Researcher: A histidine on a beta strand sits amid the site on our target, a plasmid stabilization system protein from Methanospirillum. The binder is a nanobody, numbered sequentially rather than by an antibody scheme.

Target: MYTLHYSNHAKRALKNLDHQVGKRIYQILESIKENPRAHIEEMKRPKGAEILYKYRIGEYRVIMSLYDNELVVLVIDIGPRRIIYKKYGGKG

Starting nanobody: QVQLQESGGGLVQAGGSLRLSCKASGILLSRVATTWYRQAPGKERELVALITTDGRTLTVDSVKGRFTISRDNVQNTVYLEMNNLKPEDTAVYYCNADYQETFEDYWGQGTQVTVSS

The predicted pose of the binder on its target:
Amino acid sequence: MYTLHYSNHAKRALKNLDHQVGKRIYQILESIKENPRAHIEEMKRPKGAEILYKYRIGEYRVIMSLYDNELVVLVIDIGPRRIIYKKYGGKG
Amino acid sequence: QVQLQESGGGLVQAGGSLRLSCKASGILLSRVATTWYRQAPGKERELVALITTDGRTLTVDSVKGRFTISRDNVQNTVYLEMNNLKPEDTAVYYCNADYQETFEDYWGQGTQVTVSS
């Protein structure tokens, strides 16, 4: 079973959201850690960029790195779809 | 009162090794996630390695195979073993302890690592 770790940036992003929205996102992420690969999608990114994954929650996107050997999901960023795609690249 | 104190930084030649320590008081590191971050001049602070409450460890790709994080619950200390150091590892290294459930966190003052070529 995977453990979620929120980076400092992701923690601040959650705290800056409306409390109700942030709490719901947190609860959903805790629920997918049993089998994260069943829920997350590889993100299209510029050539040579590191592999990142996204998870869609309404208008928000959660950006993650996945470490299968360590059984860790690192939550890197959370934000509105338009902000996230501007930061991390490609359209699907 | 929670305090984190990093130590073990210094000047080392490329290819060398250092061990950083983050000793905590006022908080049990076995009850929090502990993360090493680093910040080079003119750059943003970046995550380097983490250890979870249940002891899982992770290092980012740029330092994988060279850096190892560990925790000693008796000494209430987290270590970062740094081997095969490169000039691009030059930075101030910070220890961060946080409660992942509440996102309450604490930072040390940082320790300078300088790797000369």

Modeller: That is the target's H5, near a helix carrying N8 and K11. All structures and binding changes here are computed, not measured. Edited residues are always the nanobody's, and the partners they touch are the target's.

Researcher: In CDR2, R56 hydrogen-bonds to T3 and the M1 and L71 backbone, and L58 rests on Y67 and V72. In CDR3, N96 grazes K11, and F103 lies against Y6, K11, L14, K15 and Y26. What happens to binding with R56G, L58F, N96Y and F103T?

Modeller: Predicted binding gets much weaker, with no reliable pose. Losing arginine's hydrogen bonds and phenylalanine's ring probably hurts, but the edits can't be separated.

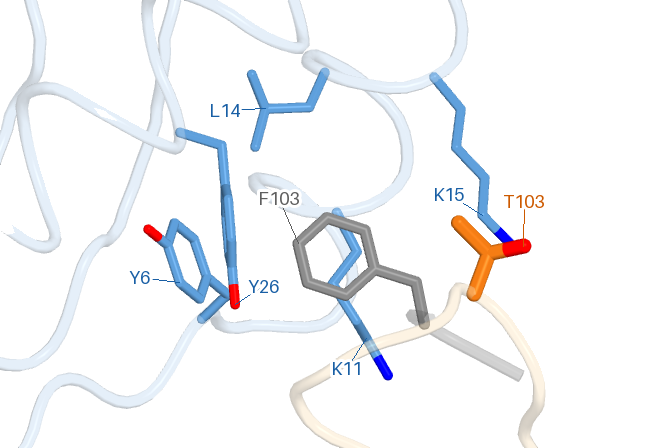
F103T on the earlier pose beside target Y6, K11, L14, K15 and Y26, with the old side chain gray, the new orange and the target blue. Only one of the repeated predictions is pictured each time, with dashes for its possible hydrogen bonds; the text follows the consensus of the predictions, so the two can differ.

Researcher: L50 in CDR2 packs against H5, L58 against Y67 and V72, and CDR3's D98 and D105 form salt bridges with K11. What is expected of L50M, L58K, D98G and D105N?

Modeller: Binding is likely far poorer, and no pose is convincing. Removing both of K11's charge partners is one plausible cause, and placing lysine on a nonpolar patch another.

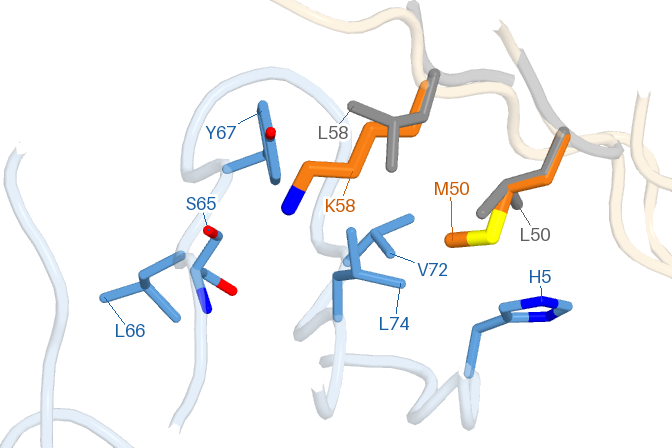
L58K and L50M on the earlier pose, near target H5, Y67, V72 and L74.

Researcher: D54 in CDR2 just brushes T3. Does D54H enhance binding?

Modeller: No, the prediction is essentially unaltered. Histidine finds no steady partner, though the nanobody's R56 now leans on L71. The aspartate apparently contributes little here.

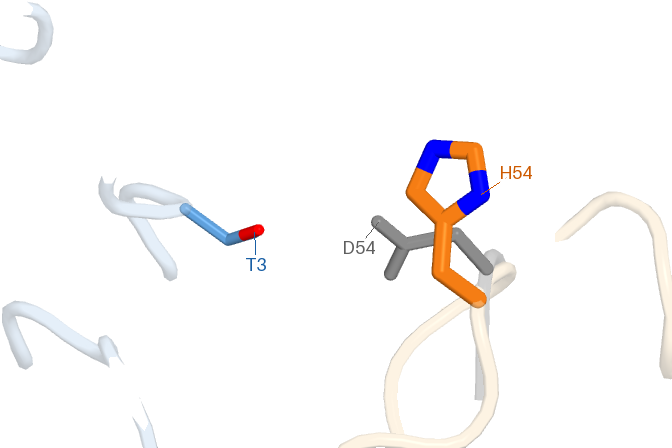
D54H near target T3.

Researcher: What happens if we go with L50D, replacing the leucine against H5?

Modeller: Modelled binding drops sharply, leaving no trustworthy pose. Burying a carboxylate means stripping away its water, a cost H5 probably cannot repay.

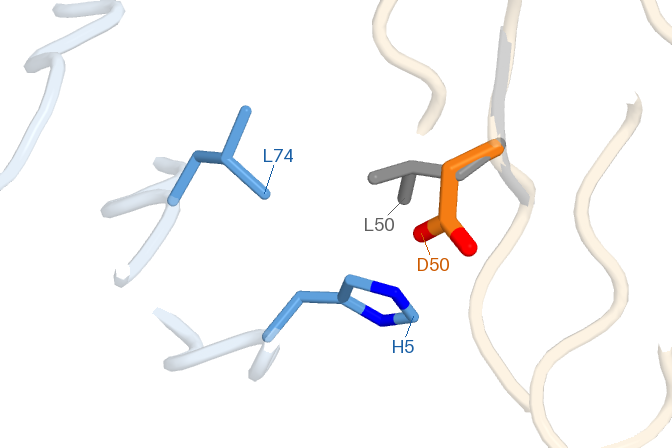
L50D on the earlier pose, beside target H5 and L74.

Researcher: T53 in CDR2 has no steady partner. Give the expected outcome of T53S.

Modeller: Likely comparable. Serine also stays clear of the target, so the starting sequence remains the working design.

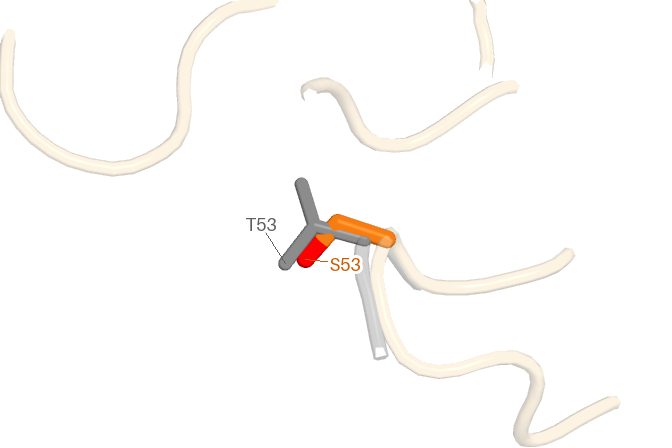
T53S, with no target residue close enough to draw.

Researcher: T35 in CDR1 hydrogen-bonds to H5. Is binding enhanced by T35G?

Modeller: Yes, in the prediction, and this becomes the working design. Glycine has no steady contact, but the nanobody's T52, D54 and L58 gain packing against V72, T3 and E70 respectively. Its framework loses the Y37 bond to N8 and the L47 contact with L74, and its R56 releases T3. The extra room may let CDR2 settle differently.

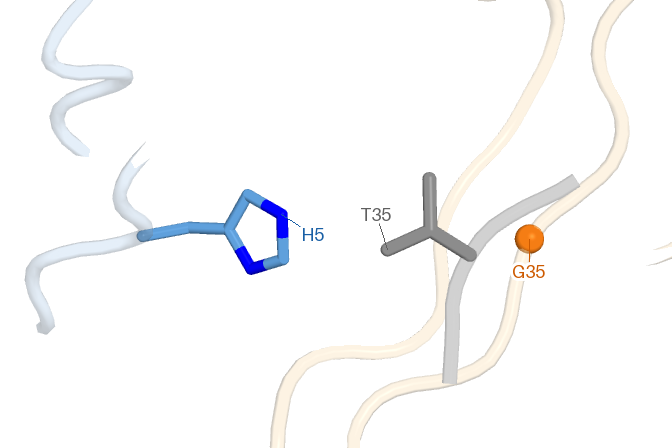
T35G beside target H5.

Researcher: L58 now touches Y67, E70 and V72. What happens with L58I?

Modeller: Predicted binding improves, so the edit is carried forward. Isoleucine keeps the same partners, while the nanobody's K64 loses its salt bridge to E70. Branching nearer the backbone may fit this patch better, though the contacts alone don't explain the gain.

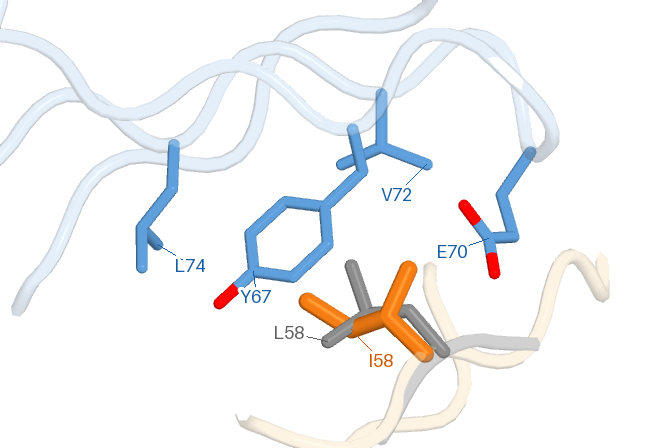
L58I among target Y67, E70, V72 and L74.

Researcher: T52 in CDR2 sits against T3 and V72. What is the expected effect of T52L?

Modeller: Likely comparable, and it isn't kept. Leucine touches only T3. The nanobody's Y37 and L47 recover their contacts with N8 and L74, while its D54 and R56 lose some around T3 and M1, which looks like an even trade.

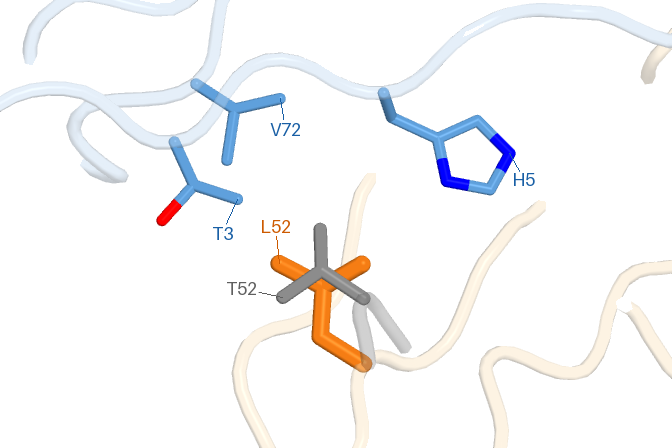
T52L near target T3, H5 and V72.

Researcher: E101 in CDR3 has no lasting contact. Does E101R enhance binding?

Modeller: No, computed binding is about the same. Arginine only skims Y26, probably too peripheral for the charge reversal to matter.

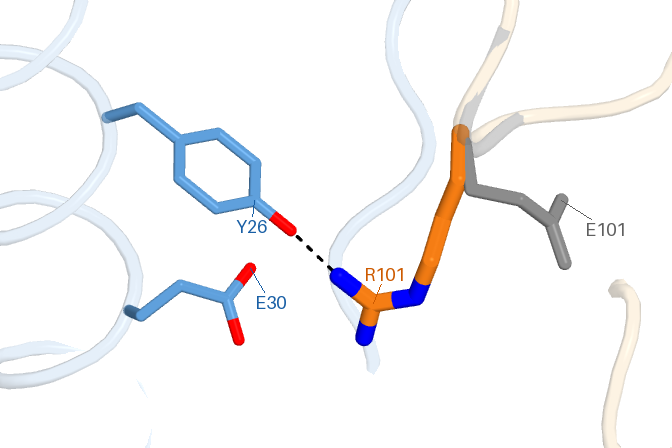
E101R near target Y26 and E30.

Researcher: T53 still has no steady partner. What happens with T53S now that G35 and I58 are present?

Modeller: Predicted binding gets weaker. Serine makes no steady contact either, but its neighbours T52 and D54 lose their packing, while the nanobody's L47, D105 and W107 gain contacts. The edit was neutral earlier, so it may act through loop shape in a way that depends on the surrounding sequence.

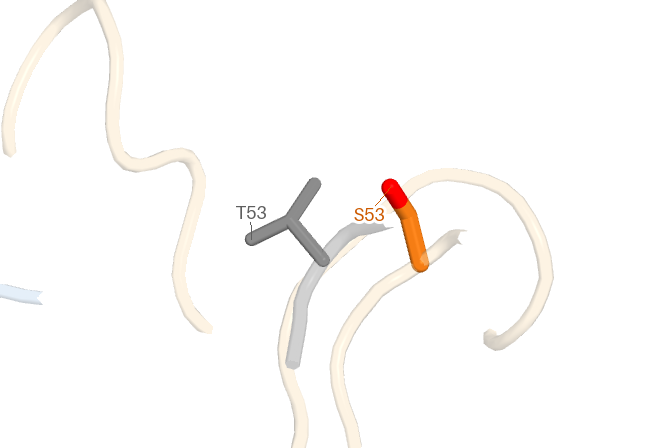
T53S, shown without nearby target residues.

Researcher: L50 packs against H5, D54 now hydrogen-bonds to T3, N96 grazes N8, and CDR3's Q100 lies on H5 and Y6, bonding to the Y6 backbone. Give the expected outcome of L50S, D54A, N96L and Q100N.

Modeller: Likely severely impaired, with no dependable pose. Shortening both side chains against H5 may leave it poorly covered, and asparagine may not reach Y6, but no edit is isolated.

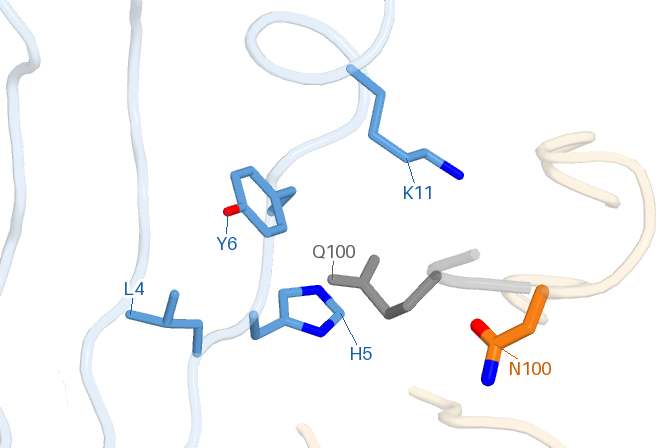
Q100N on the earlier pose, beside target L4, H5, Y6 and K11.

Researcher: G35, T53 and E101 lack steady partners, and T52 touches T3 and V72. Is binding enhanced by G35T, T52L, T53S and E101R together?

Modeller: Yes, the prediction improves, making this the working design. T35 grazes H5, L52 packs against T3, S53 stays clear and R101 skims Y26. The framework's Y37 and L47 regain their contacts while D54 and R56 lose some, just as with T52L alone, so contacts don't explain the gain. Three of these edits were neutral or harmful singly, and glycine at 35 helped earlier, which suggests their effects depend on one another.

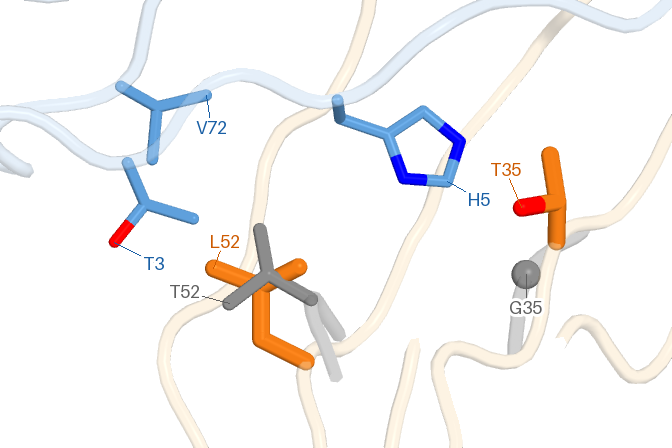
T52L and G35T near target T3, H5 and V72.

Researcher: F103 nestles among Y6, K11, L14 and Y26. What happens with F103W?

Modeller: Predicted binding is roughly unchanged, so phenylalanine stays. Tryptophan keeps the same partners, although the nanobody's L52 slips off T3. The pocket seems to accept either ring.

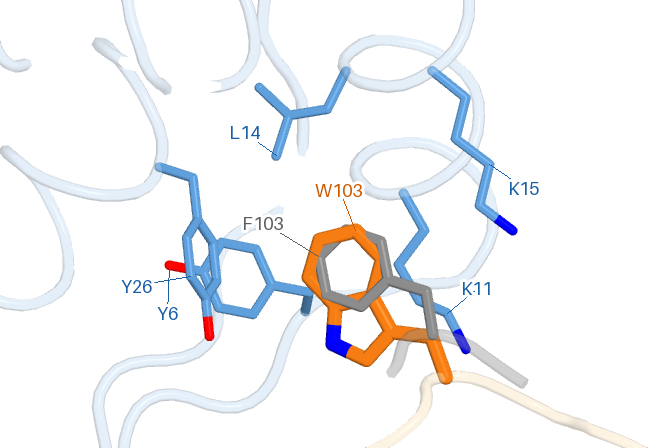
F103W among target Y6, K11, L14, K15 and Y26.

Researcher: A33 in CDR1 brushes H5, L52 touches T3, F103 fills that pocket and D105 pairs with K11. What is expected of A33G, L52M, F103M and D105Y?

Modeller: Binding is likely much poorer. G33 still brushes H5 and M52 adds V72, but M103 leaves Y6, L14 and Y26 to lie along K11, R12 and K15. Y105 rests on N8, without the salt bridge. New CDR3 backbone bonds to K11 apparently don't compensate, though the blame can't be divided.

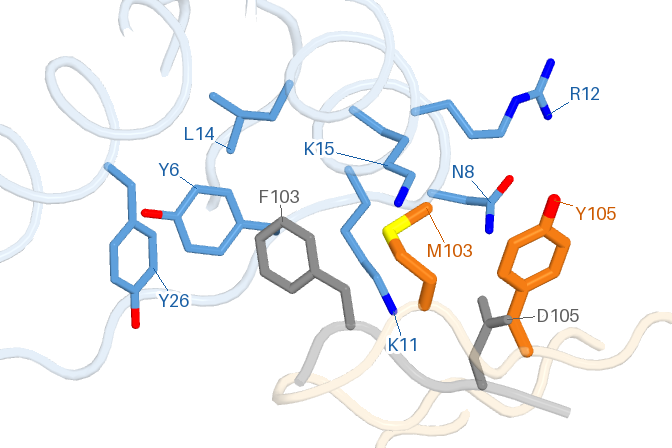
F103M and D105Y near target Y6, N8, K11, R12, L14, K15 and Y26.

Researcher: R101 only skims Y26. Does R101P enhance binding?

Modeller: No, it is essentially unaltered in the prediction, and arginine stays. Proline has no steady contact, again suggesting this position contributes little.

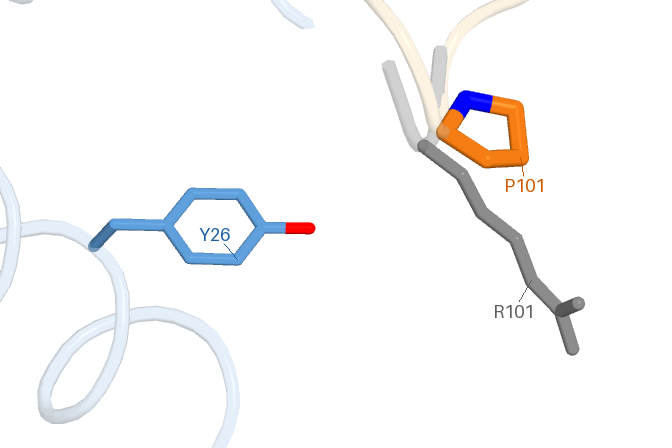
R101P near target Y26.

Researcher: A33 brushes H5, R56 bonds to T3 and the E70 and L71 backbone, CDR3's Y99 has no steady partner, and Q100 touches H5 and bonds to Y6. What happens with A33S, R56K, Y99D and Q100S?

Modeller: Predicted binding gets far weaker. S33 still brushes H5, K56 keeps only the E70 bond, and D99 and S100 make no steady contact. Lysine lacks arginine's spread of hydrogen-bond donors and serine lacks glutamine's reach, so both may contribute.

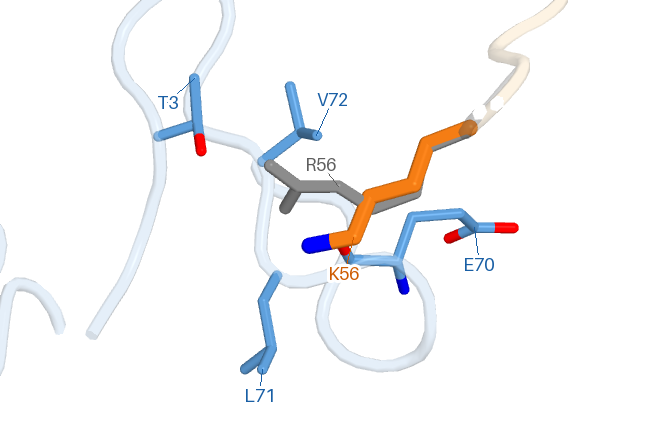
R56K beside target T3, E70, L71 and V72.

Researcher: Which design is best overall?

Modeller: The working design, which differs from the start by T52L, T53S, L58I and E101R, with threonine restored at 35. It is predicted to bind far better than the start, with a confidently modelled interface.

Final nanobody: QVQLQESGGGLVQAGGSLRLSCKASGILLSRVATTWYRQAPGKERELVALILSDGRTITVDSVKGRFTISRDNVQNTVYLEMNNLKPEDTAVYYCNADYQRTFEDYWGQGTQVTVSS

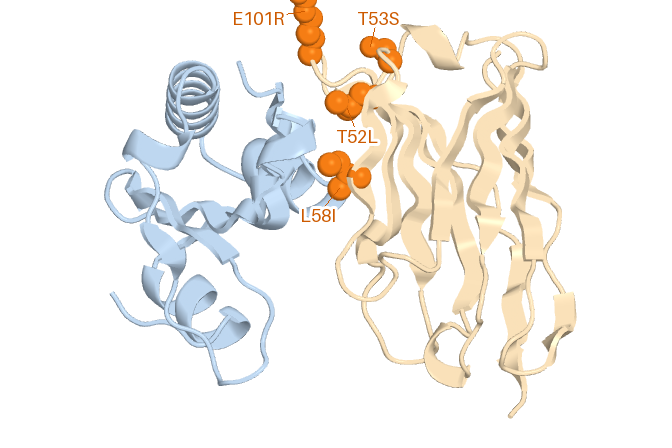
The final complex, with the target pale blue, the nanobody pale orange and changed side chains as orange spheres.

Researcher: So what does this target want from a binder?

Modeller: Along the target's strands, the predictions favor nonpolar packing: leucine at nanobody position 50 against H5, and isoleucine at 58 against Y67 and V72. They favor long hydrogen-bonding side chains at 56 and 100, arginine and glutamine, to reach the target's backbone. Toward the helices, they favor an aromatic ring at 103 and aspartates at 98 and 105 for K11, while framework Y37 and W107 cover N8 and L47 covers L74.

Avoid aspartate at 50. Shortening 56 or 100, removing the ring at 103 or neutralizing the aspartates also looks risky, though that evidence comes from combined edits. Position 101 is tolerant, while 35, 52 and 53 are best judged together.